# Side-chain changes in a minibinder against an ImmA/IrrE metallo-endopeptidase

We started from an 86-residue minibinder that laid its second and third helices across a largely helical face of its target, an ImmA/IrrE family metallo-endopeptidase from Eubacterium ventriosum. Every structure and outcome here was computed from a model, so the effects are plausible predictions that no measurement has checked.

The target sequence: MNKGKQLETLVHFATSIGCHVSLVPLQYNDGRVKGKRIGIRATMSIDEYVHNIAHELAHIYLHTGEVDMNDKEKEAQAEGVANLIEGILEKC

The starting design: MSKKFFDDLFNLLVKKVKKQYGKDSNETLAVVREEFYKFVDKYAPLMDEKEIRKTFDLVLKRTLFILKVQREERKEAKKNGLKPNN

Folding the sequences together gives this model.
């Protein structure tokens, strides 16, 4: 599956589970999440969009309802889940 | 968390998916199994049972979404292949 199709599919999946993905004019951050809203920096590669959306989606699933404090363990957890979603996305 | 815990979760995923998609899910489930156990080996030690169960729910939803899309694609292909005119 090409990367453009992967991006489209991931955004549709995120929407299907109640998340909203939008491009945001951020200059210094790759992405942000607030509730189920995922904001991704507008000027990135398709590969970067896929990875960052998967990463923020993982935070929504794992860390919603916790204080918005990122630590090494929360980021490692989100990275693991993102890799899992990306692996399934790439091979299916 | 024990190997049995992860095996029971994955078997539950398989049961739920096959109830809805039967044998059509076999290839997708093989991919999901491979990716799930890679995740377990590397990242599950960083997570508690609650976080693993949340990850499982996400994987189940992802798997069902993939199969929904695949089913729709097969219906479209079958419709085109069943045209009565050459």
């Amino acid at each position: 599956m090409n990367k453009g199709k992967q991006l489209e599919t991931l955004v549709h999946f995120a929407t299907s589970i109640g998340c909203h993905v939008s491009l945001v004019p951020l200059q210094y951050n790759d992405g942000r999440v607030k509730g189920k809203r995922i904001g991704i920096r507008a000027t990135m590669s398709i590969d970067e969009y896929v990875h960052n959306i998967a990463h923020e989606l993982a935070h929504i699933y794992l860390h919603t309802g916790e204080v918005d404090m990122n630590d090494k363990e929360k980021e490692a957890q989100a990275e693991g889940v993102a890799n899992l979603i990306e692996g399934i996305l790439e091979k299916c | 968390m024990s190997k049995k815990f992860f095996d029971d979760l994955f078997n539950l995923l398989v049961k739920k998916v096959k109830k809805q998609y039967g044998k059509d899910s076999n290839e997708t489930l093989a991919v999901v199994r491979e990716e799930f156990y890679k995740f377990v080996d590397k990242y599950a030690p960083l997570m508690d049972e609650k976080e693993i169960r949340k990850t499982f729910d996400l994987v189940l939803k992802r798997t069902l979404f993939i199969l929904k899309v695949q089913r729709e694609e097969r219906k479209e292909a079958k419709k085109n292949g069943l045209k009565p005119n050459n």

On the binder's second helix, Val31, Val32 and Glu35 covered the area around target Ile88 and Lys91, while Phe39 and Tyr43 lay over target Gly80. The connecting loop brought Met47 against target Leu62 and Gln77. On the third helix, Leu58, Lys61, Arg62 and Phe65 gathered around target Phe13.

Each variant was compared with the working design, meaning the best one up to that point.

## Leucine in place of Lys61

With leucine in place of the binder's Lys61, the modelled interface deteriorated sharply. The lysine had rested against target Phe13 and Ile17, and the variant could not be placed reliably, leaving no new contacts to inspect. Lysine offers a long nonpolar stem with a charged tip, and perhaps this site needed both.

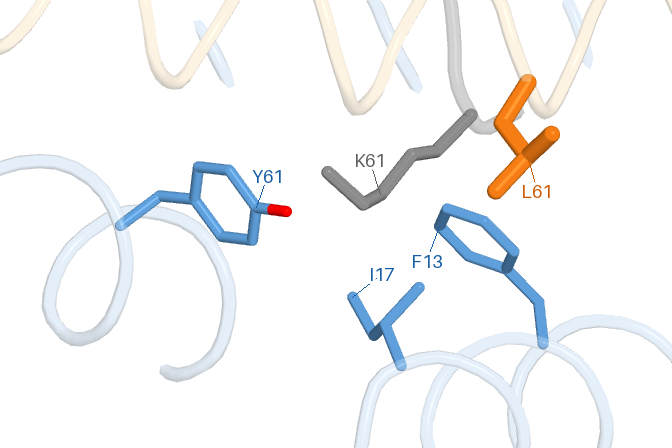
Leucine (orange) in place of Lys61 (gray), with the variant laid onto the earlier pose beside target Phe13, Ile17 and Tyr61 (blue). Dashes in these pictures mark polar contacts in a single prediction; only those that persist from model to model count as bonds in the text.

## Glutamine in place of Val31

Glutamine in place of Val31, on the second helix, was predicted to be very damaging. Valine had touched target Lys91 and Cys92, whereas glutamine found no lasting partner. The binder shifted, and its Glu34 and Glu35 lost their salt bridges to target Lys91. A nonpolar contact here may have helped hold those charges in position.

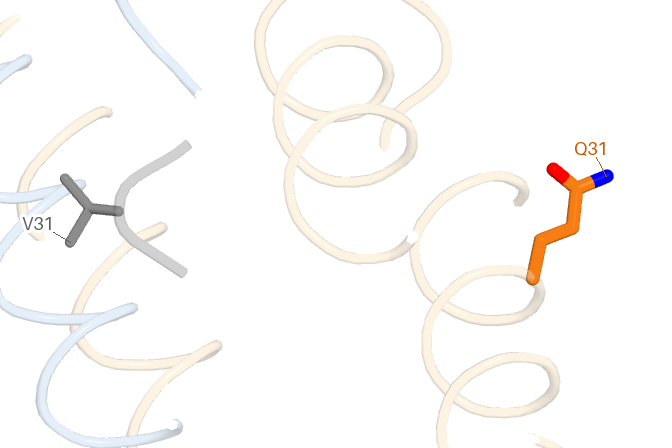
Glutamine in place of Val31, with the old binder laid onto the new pose and no target residue near enough to draw.

## Tryptophan in place of Gln70

Tryptophan in place of Gln70, on the third helix, was expected to hurt badly. The glutamine had only grazed target Cys92. The tryptophan instead met target Met69, with the binder in a different pose, so its new contact came at the expense of the original arrangement.

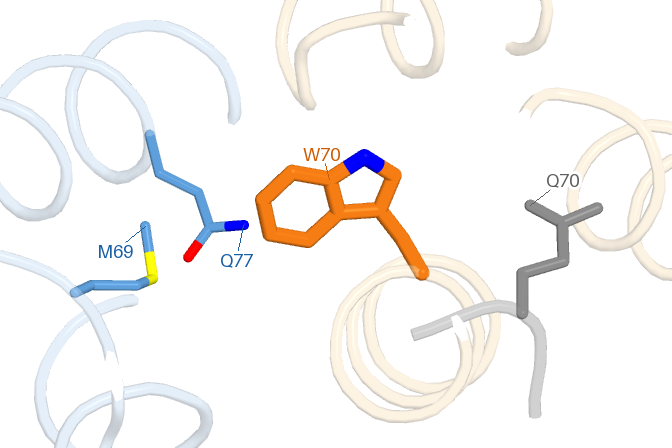
Tryptophan in place of Gln70 near target Met69 and Gln77, with the old binder laid onto the new pose.

## Isoleucine in place of Val31

Isoleucine in place of Val31 improved the modelled interface. It kept valine's contacts with target Lys91 and Cys92, and farther away binder Glu51 settled against target Gln77. Isoleucine has valine's branched, nonpolar character with one more carbon, which probably filled the same site more fully. This mutation was carried forward into the working design.

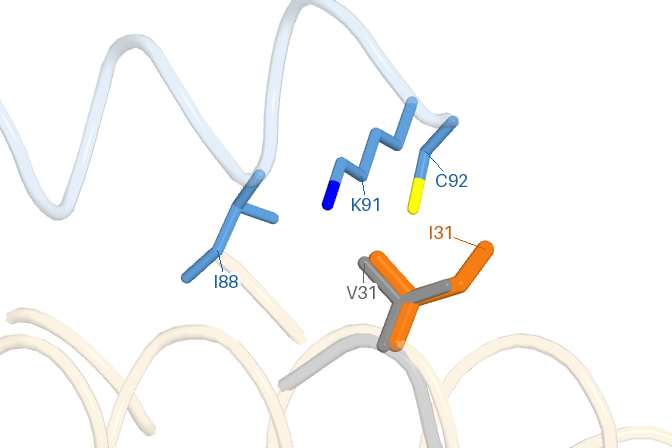
Isoleucine in place of Val31, beside target Ile88, Lys91 and Cys92.

## Tyrosine in place of Phe65

On the third helix, tyrosine in place of Phe65 was predicted to do severe damage. The phenylalanine ring had sat against target His12, Phe13 and Ser16, and no dependable pose emerged for the variant. Tyrosine adds only a hydroxyl, so one inference is that the site lacked either room or a hydrogen-bonding partner for it.

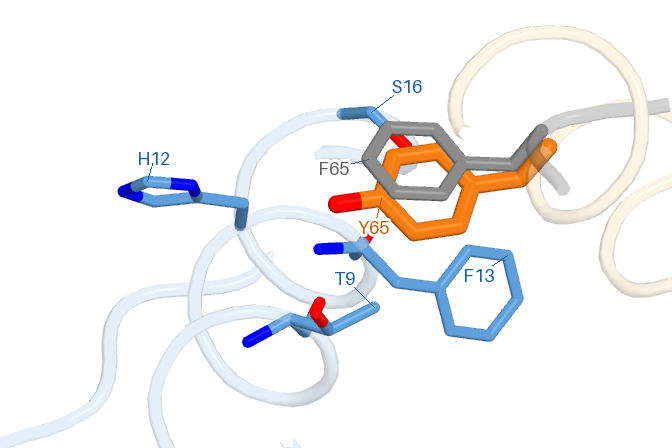
Tyrosine in place of Phe65, with the variant laid onto the earlier pose by target Thr9, His12, Phe13 and Ser16.

## Leucine in place of Glu35

The modelled interface deteriorated greatly with leucine in place of Glu35. This second-helix glutamate had lain along target Gly87, Ile88 and Lys91, forming a salt bridge with the lysine. Leucine retained only Gly87 and Ile88. Binder Glu34 also lost its bridge to that lysine, and binder Tyr43 its hydrogen bond to target Asn83. A close approach of like charges, between binder Lys38 and target Lys91, disappeared too, but apparently could not offset the lost polar contacts.

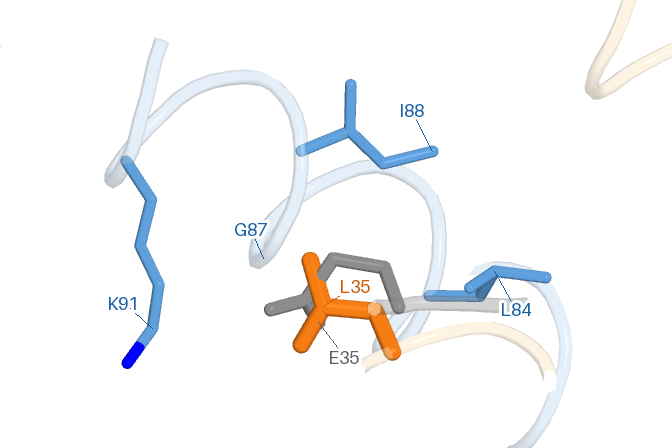
Leucine in place of Glu35, with target Leu84, Gly87, Ile88 and Lys91.

## Methionine in place of Val32

Methionine in place of Val32, also on the second helix, was expected to hurt a great deal. Both side chains reached target Ile88, but with methionine the binder moved. On its third helix, Thr55, Leu58 and Lys61 lost touch with target Val81, Ile85 and Ile17, respectively. The longer side chain may have acted as a wedge where compact valine had let both helices sit close.

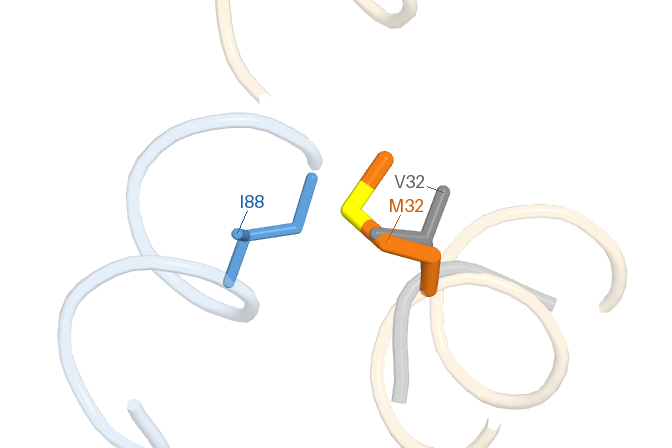
Methionine in place of Val32, next to target Ile88.

## Phenylalanine in place of Ile31

Phenylalanine in place of Ile31 was predicted to be damaging. The ring still contacted target Lys91 and Cys92, and binder Glu34 even added packing against that lysine, so the contacts did not explain the decline. Taken with valine, glutamine and isoleucine, the result suggested a preference for a medium-sized aliphatic side chain. Isoleucine stayed.

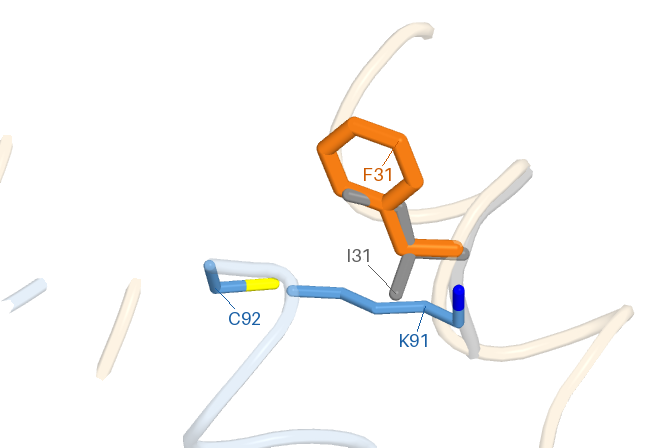
Phenylalanine in place of Ile31, beside target Lys91 and Cys92.

## Alanine in place of Glu35

Alanine in place of Glu35 was expected to hurt, though less than leucine had. It reached only target Gly87, giving up Ile88 and the salt bridge to Lys91. Changes elsewhere were mixed: binder Glu73 gained a bridge to target Lys5, for example, while binder Lys61 left target Ile17. Both replacements at this position lost the charge pairing and fared worse, which pointed to a role for the carboxylate.

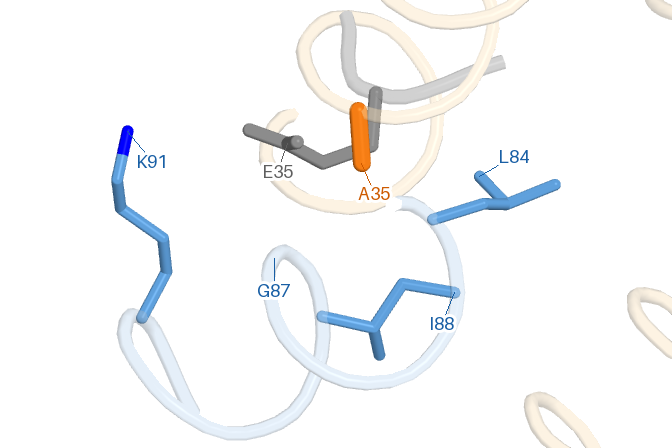
Alanine in place of Glu35, with target Leu84, Gly87, Ile88 and Lys91.

## Arginine in place of Lys54

Arginine in place of Lys54, early in the third helix, made the modelled interface deteriorate severely. Lysine had leaned on target Leu62, and the variant's position on the target was left uncertain. Since the positive charge was preserved, the trouble may have been the broad, flat end of arginine, although no contacts were available to confirm that.

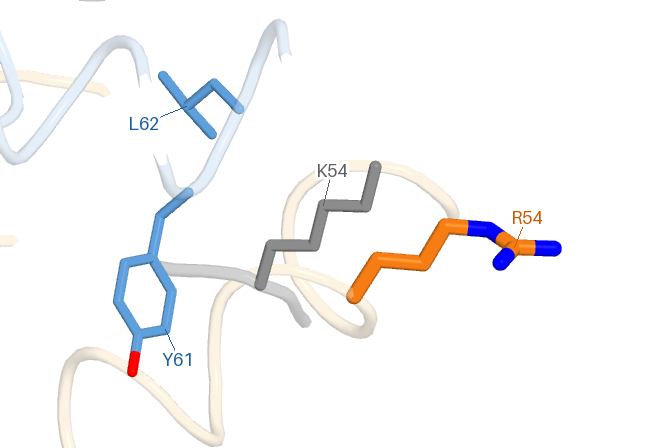
Arginine in place of Lys54, with the variant laid onto the earlier pose near target Tyr61 and Leu62.

## Valine in place of Thr55

Valine in place of the neighbouring Thr55 was predicted to be tolerated, with no clear gain. Threonine had pressed against target Val81, while valine only brushed target Leu62, Val81 and Leu84, and binder Glu51 eased away from target Gln77. The two side chains are similar in shape, so the hydroxyl seemed to matter little. The working design kept threonine.

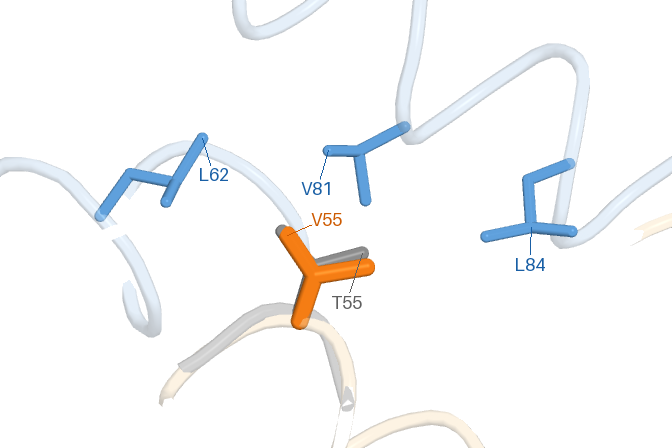
Valine in place of Thr55, among target Leu62, Val81 and Leu84.

## Isoleucine in place of Leu58

Isoleucine in place of Leu58 was predicted to be highly damaging. From the third helix, leucine had spanned target Phe13, Tyr61 and Ile85. Isoleucine held the aromatic partners but missed Ile85, and a new salt bridge from binder Glu73 to target Lys5 did not compensate. These isomers differ in where they branch, and branching next to the backbone probably suited this site, or the helix itself, less well.

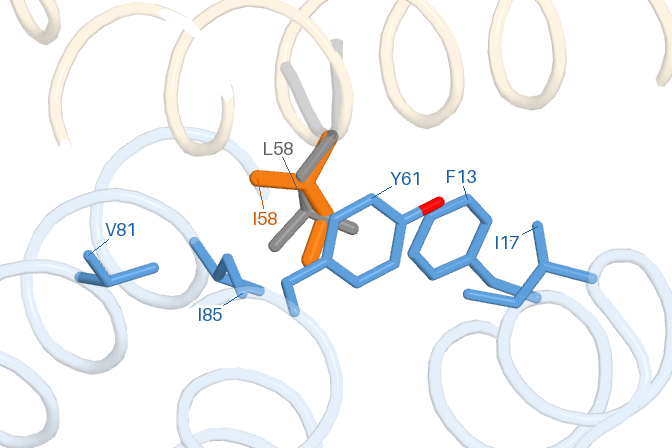
Isoleucine in place of Leu58, with target Phe13, Ile17, Tyr61, Val81 and Ile85.

## Leucine in place of Arg62

Leucine in place of the binder's Arg62 was predicted to be advantageous. Arginine had lain against target Phe13 and Ile85, and leucine kept both while adding target Ile88. These partners are all nonpolar, so a hydrocarbon side chain plausibly matched them better than one carrying a charge that is costly to bury.

Along the same helix, Phe65 picked up target Thr9 and Glu73 formed a salt bridge with target Lys5, while Leu58 lost target Ile85 and Lys61 lost target Ile17. Those last contacts were evidently dispensable in this setting. The mutation joined Ile31 in the working design.

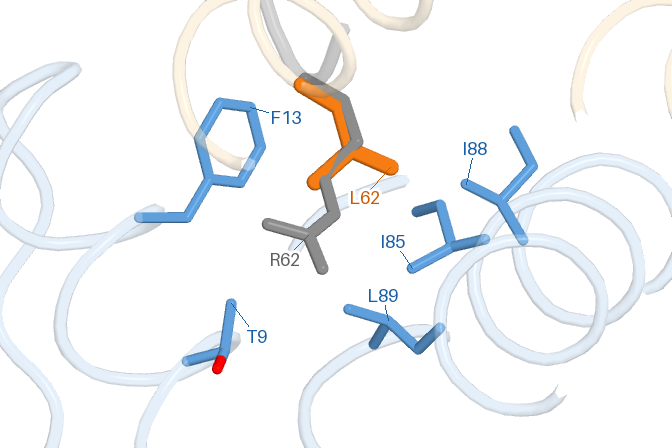
Leucine in place of Arg62, with target Thr9, Phe13, Ile85, Ile88 and Leu89.

## Phenylalanine in place of Met47

In the binder's loop, phenylalanine in place of Met47 was expected neither to help nor to hurt. It preserved methionine's contacts with target Leu62 and Gln77 and added target Val81, while binder Leu46 reached target Ala76. The loop seemed to have room for a ring, but the extra contacts brought no clear benefit, and methionine remained.

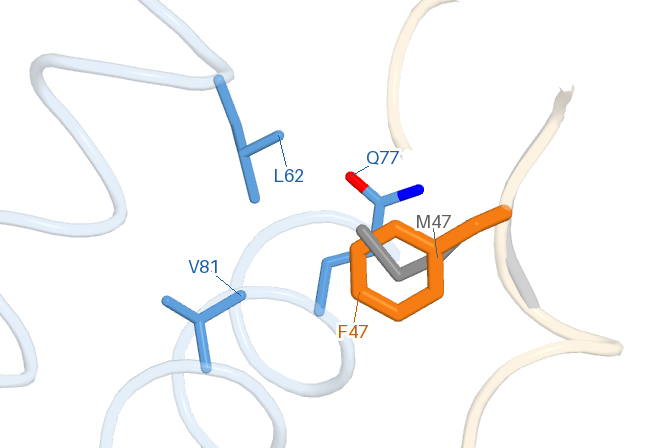
Phenylalanine in place of Met47, beside target Leu62, Gln77 and Val81.

## Isoleucine in place of Val69

The modelled interface held steady with isoleucine in place of Val69. Far along the third helix, valine had just skimmed target Lys5, and isoleucine made similarly faint contact with target Thr9. At this edge the extra carbon probably had little to fill, and the mutation was not adopted.

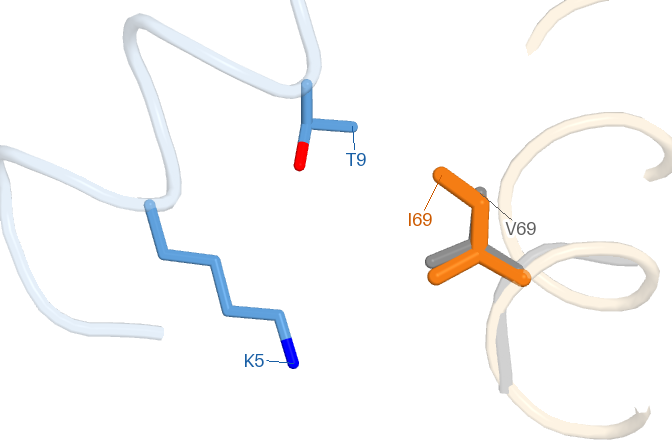
Isoleucine in place of Val69, near target Lys5 and Thr9.

## Alanine in place of Glu51

Alanine in place of Glu51, near the start of the third helix, was predicted to be neutral. The glutamate had hydrogen-bonded to target Gln77 in the starting design, but in the working design it made only glancing contact with target Leu62, Met69 and Gln77. Alanine still grazed Leu62 and Gln77, so apparently little was lost. Glutamate was retained.

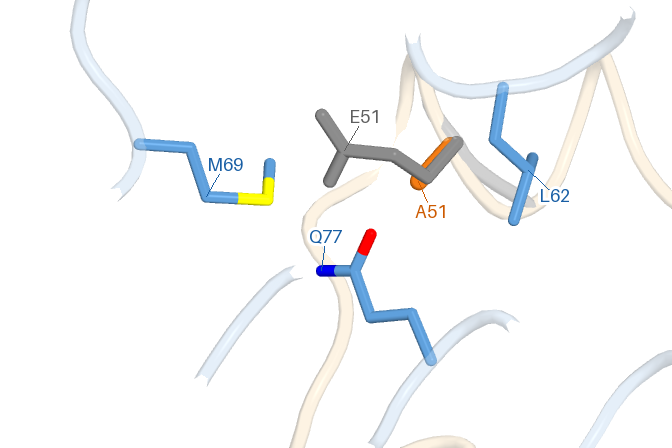
Alanine in place of Glu51, with target Leu62, Met69 and Gln77.

## Lysine in place of Glu34

Lysine in place of Glu34, on the second helix, was expected to make little difference. The glutamate had formed a salt bridge with target Lys91, and the new lysine had no consistent target partner. That bridge seemed expendable, perhaps because binder Glu35 could still pair with the same target residue. The mutation was not carried forward.

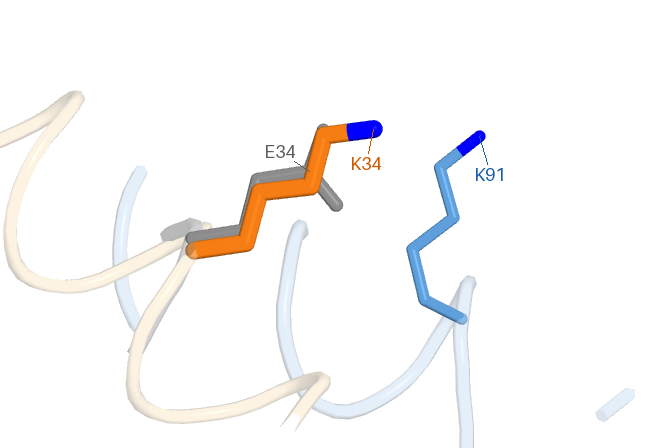
Lysine in place of Glu34, near target Lys91.

## The resulting design and the target's preferences

The best design overall carried isoleucine in place of Val31 and leucine in place of Arg62. Its modelled interface improved on the starting one and was predicted with confidence.

Its sequence: MSKKFFDDLFNLLVKKVKKQYGKDSNETLAIVREEFYKFVDKYAPLMDEKEIRKTFDLVLKLTLFILKVQREERKEAKKNGLKPNN

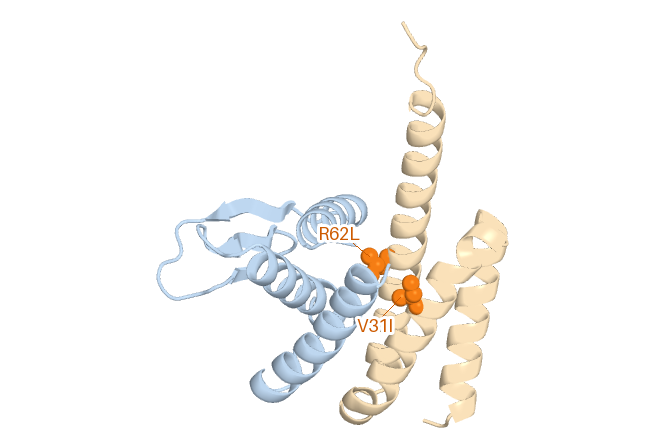
The whole final complex, with the target pale blue, the binder pale orange and the changed side chains, Ile31 and Leu62, as orange spheres.

The predictions favored a closely fitted nonpolar centre around target Phe13, Ile85 and Ile88. On the binder's third helix, that meant leucine at 58 and 62 and phenylalanine at 65, flanked by lysines at 54 and 61. On the second helix, they favored isoleucine at 31 against target Lys91 and Cys92, compact valine at 32, and glutamate at 35 to pair with target Lys91. Binder Phe39, Tyr43 and Asp57 also sat in the interface at both start and finish, but were never varied. Binder positions 34, 47, 51, 55 and 69 accepted the mutations tried without clear gain.

The predictions argued against glutamine or an aromatic ring at binder position 31, extra length at 32, removing the charge at 35, leucine at 61 and tryptophan at 70. They also warned against assuming that similar residues are interchangeable, since arginine at 54, isoleucine at 58 and tyrosine at 65 were all very damaging in the model. The predicted gains came where a medium-sized aliphatic side chain kept the position's existing target partners and appeared to fit them better.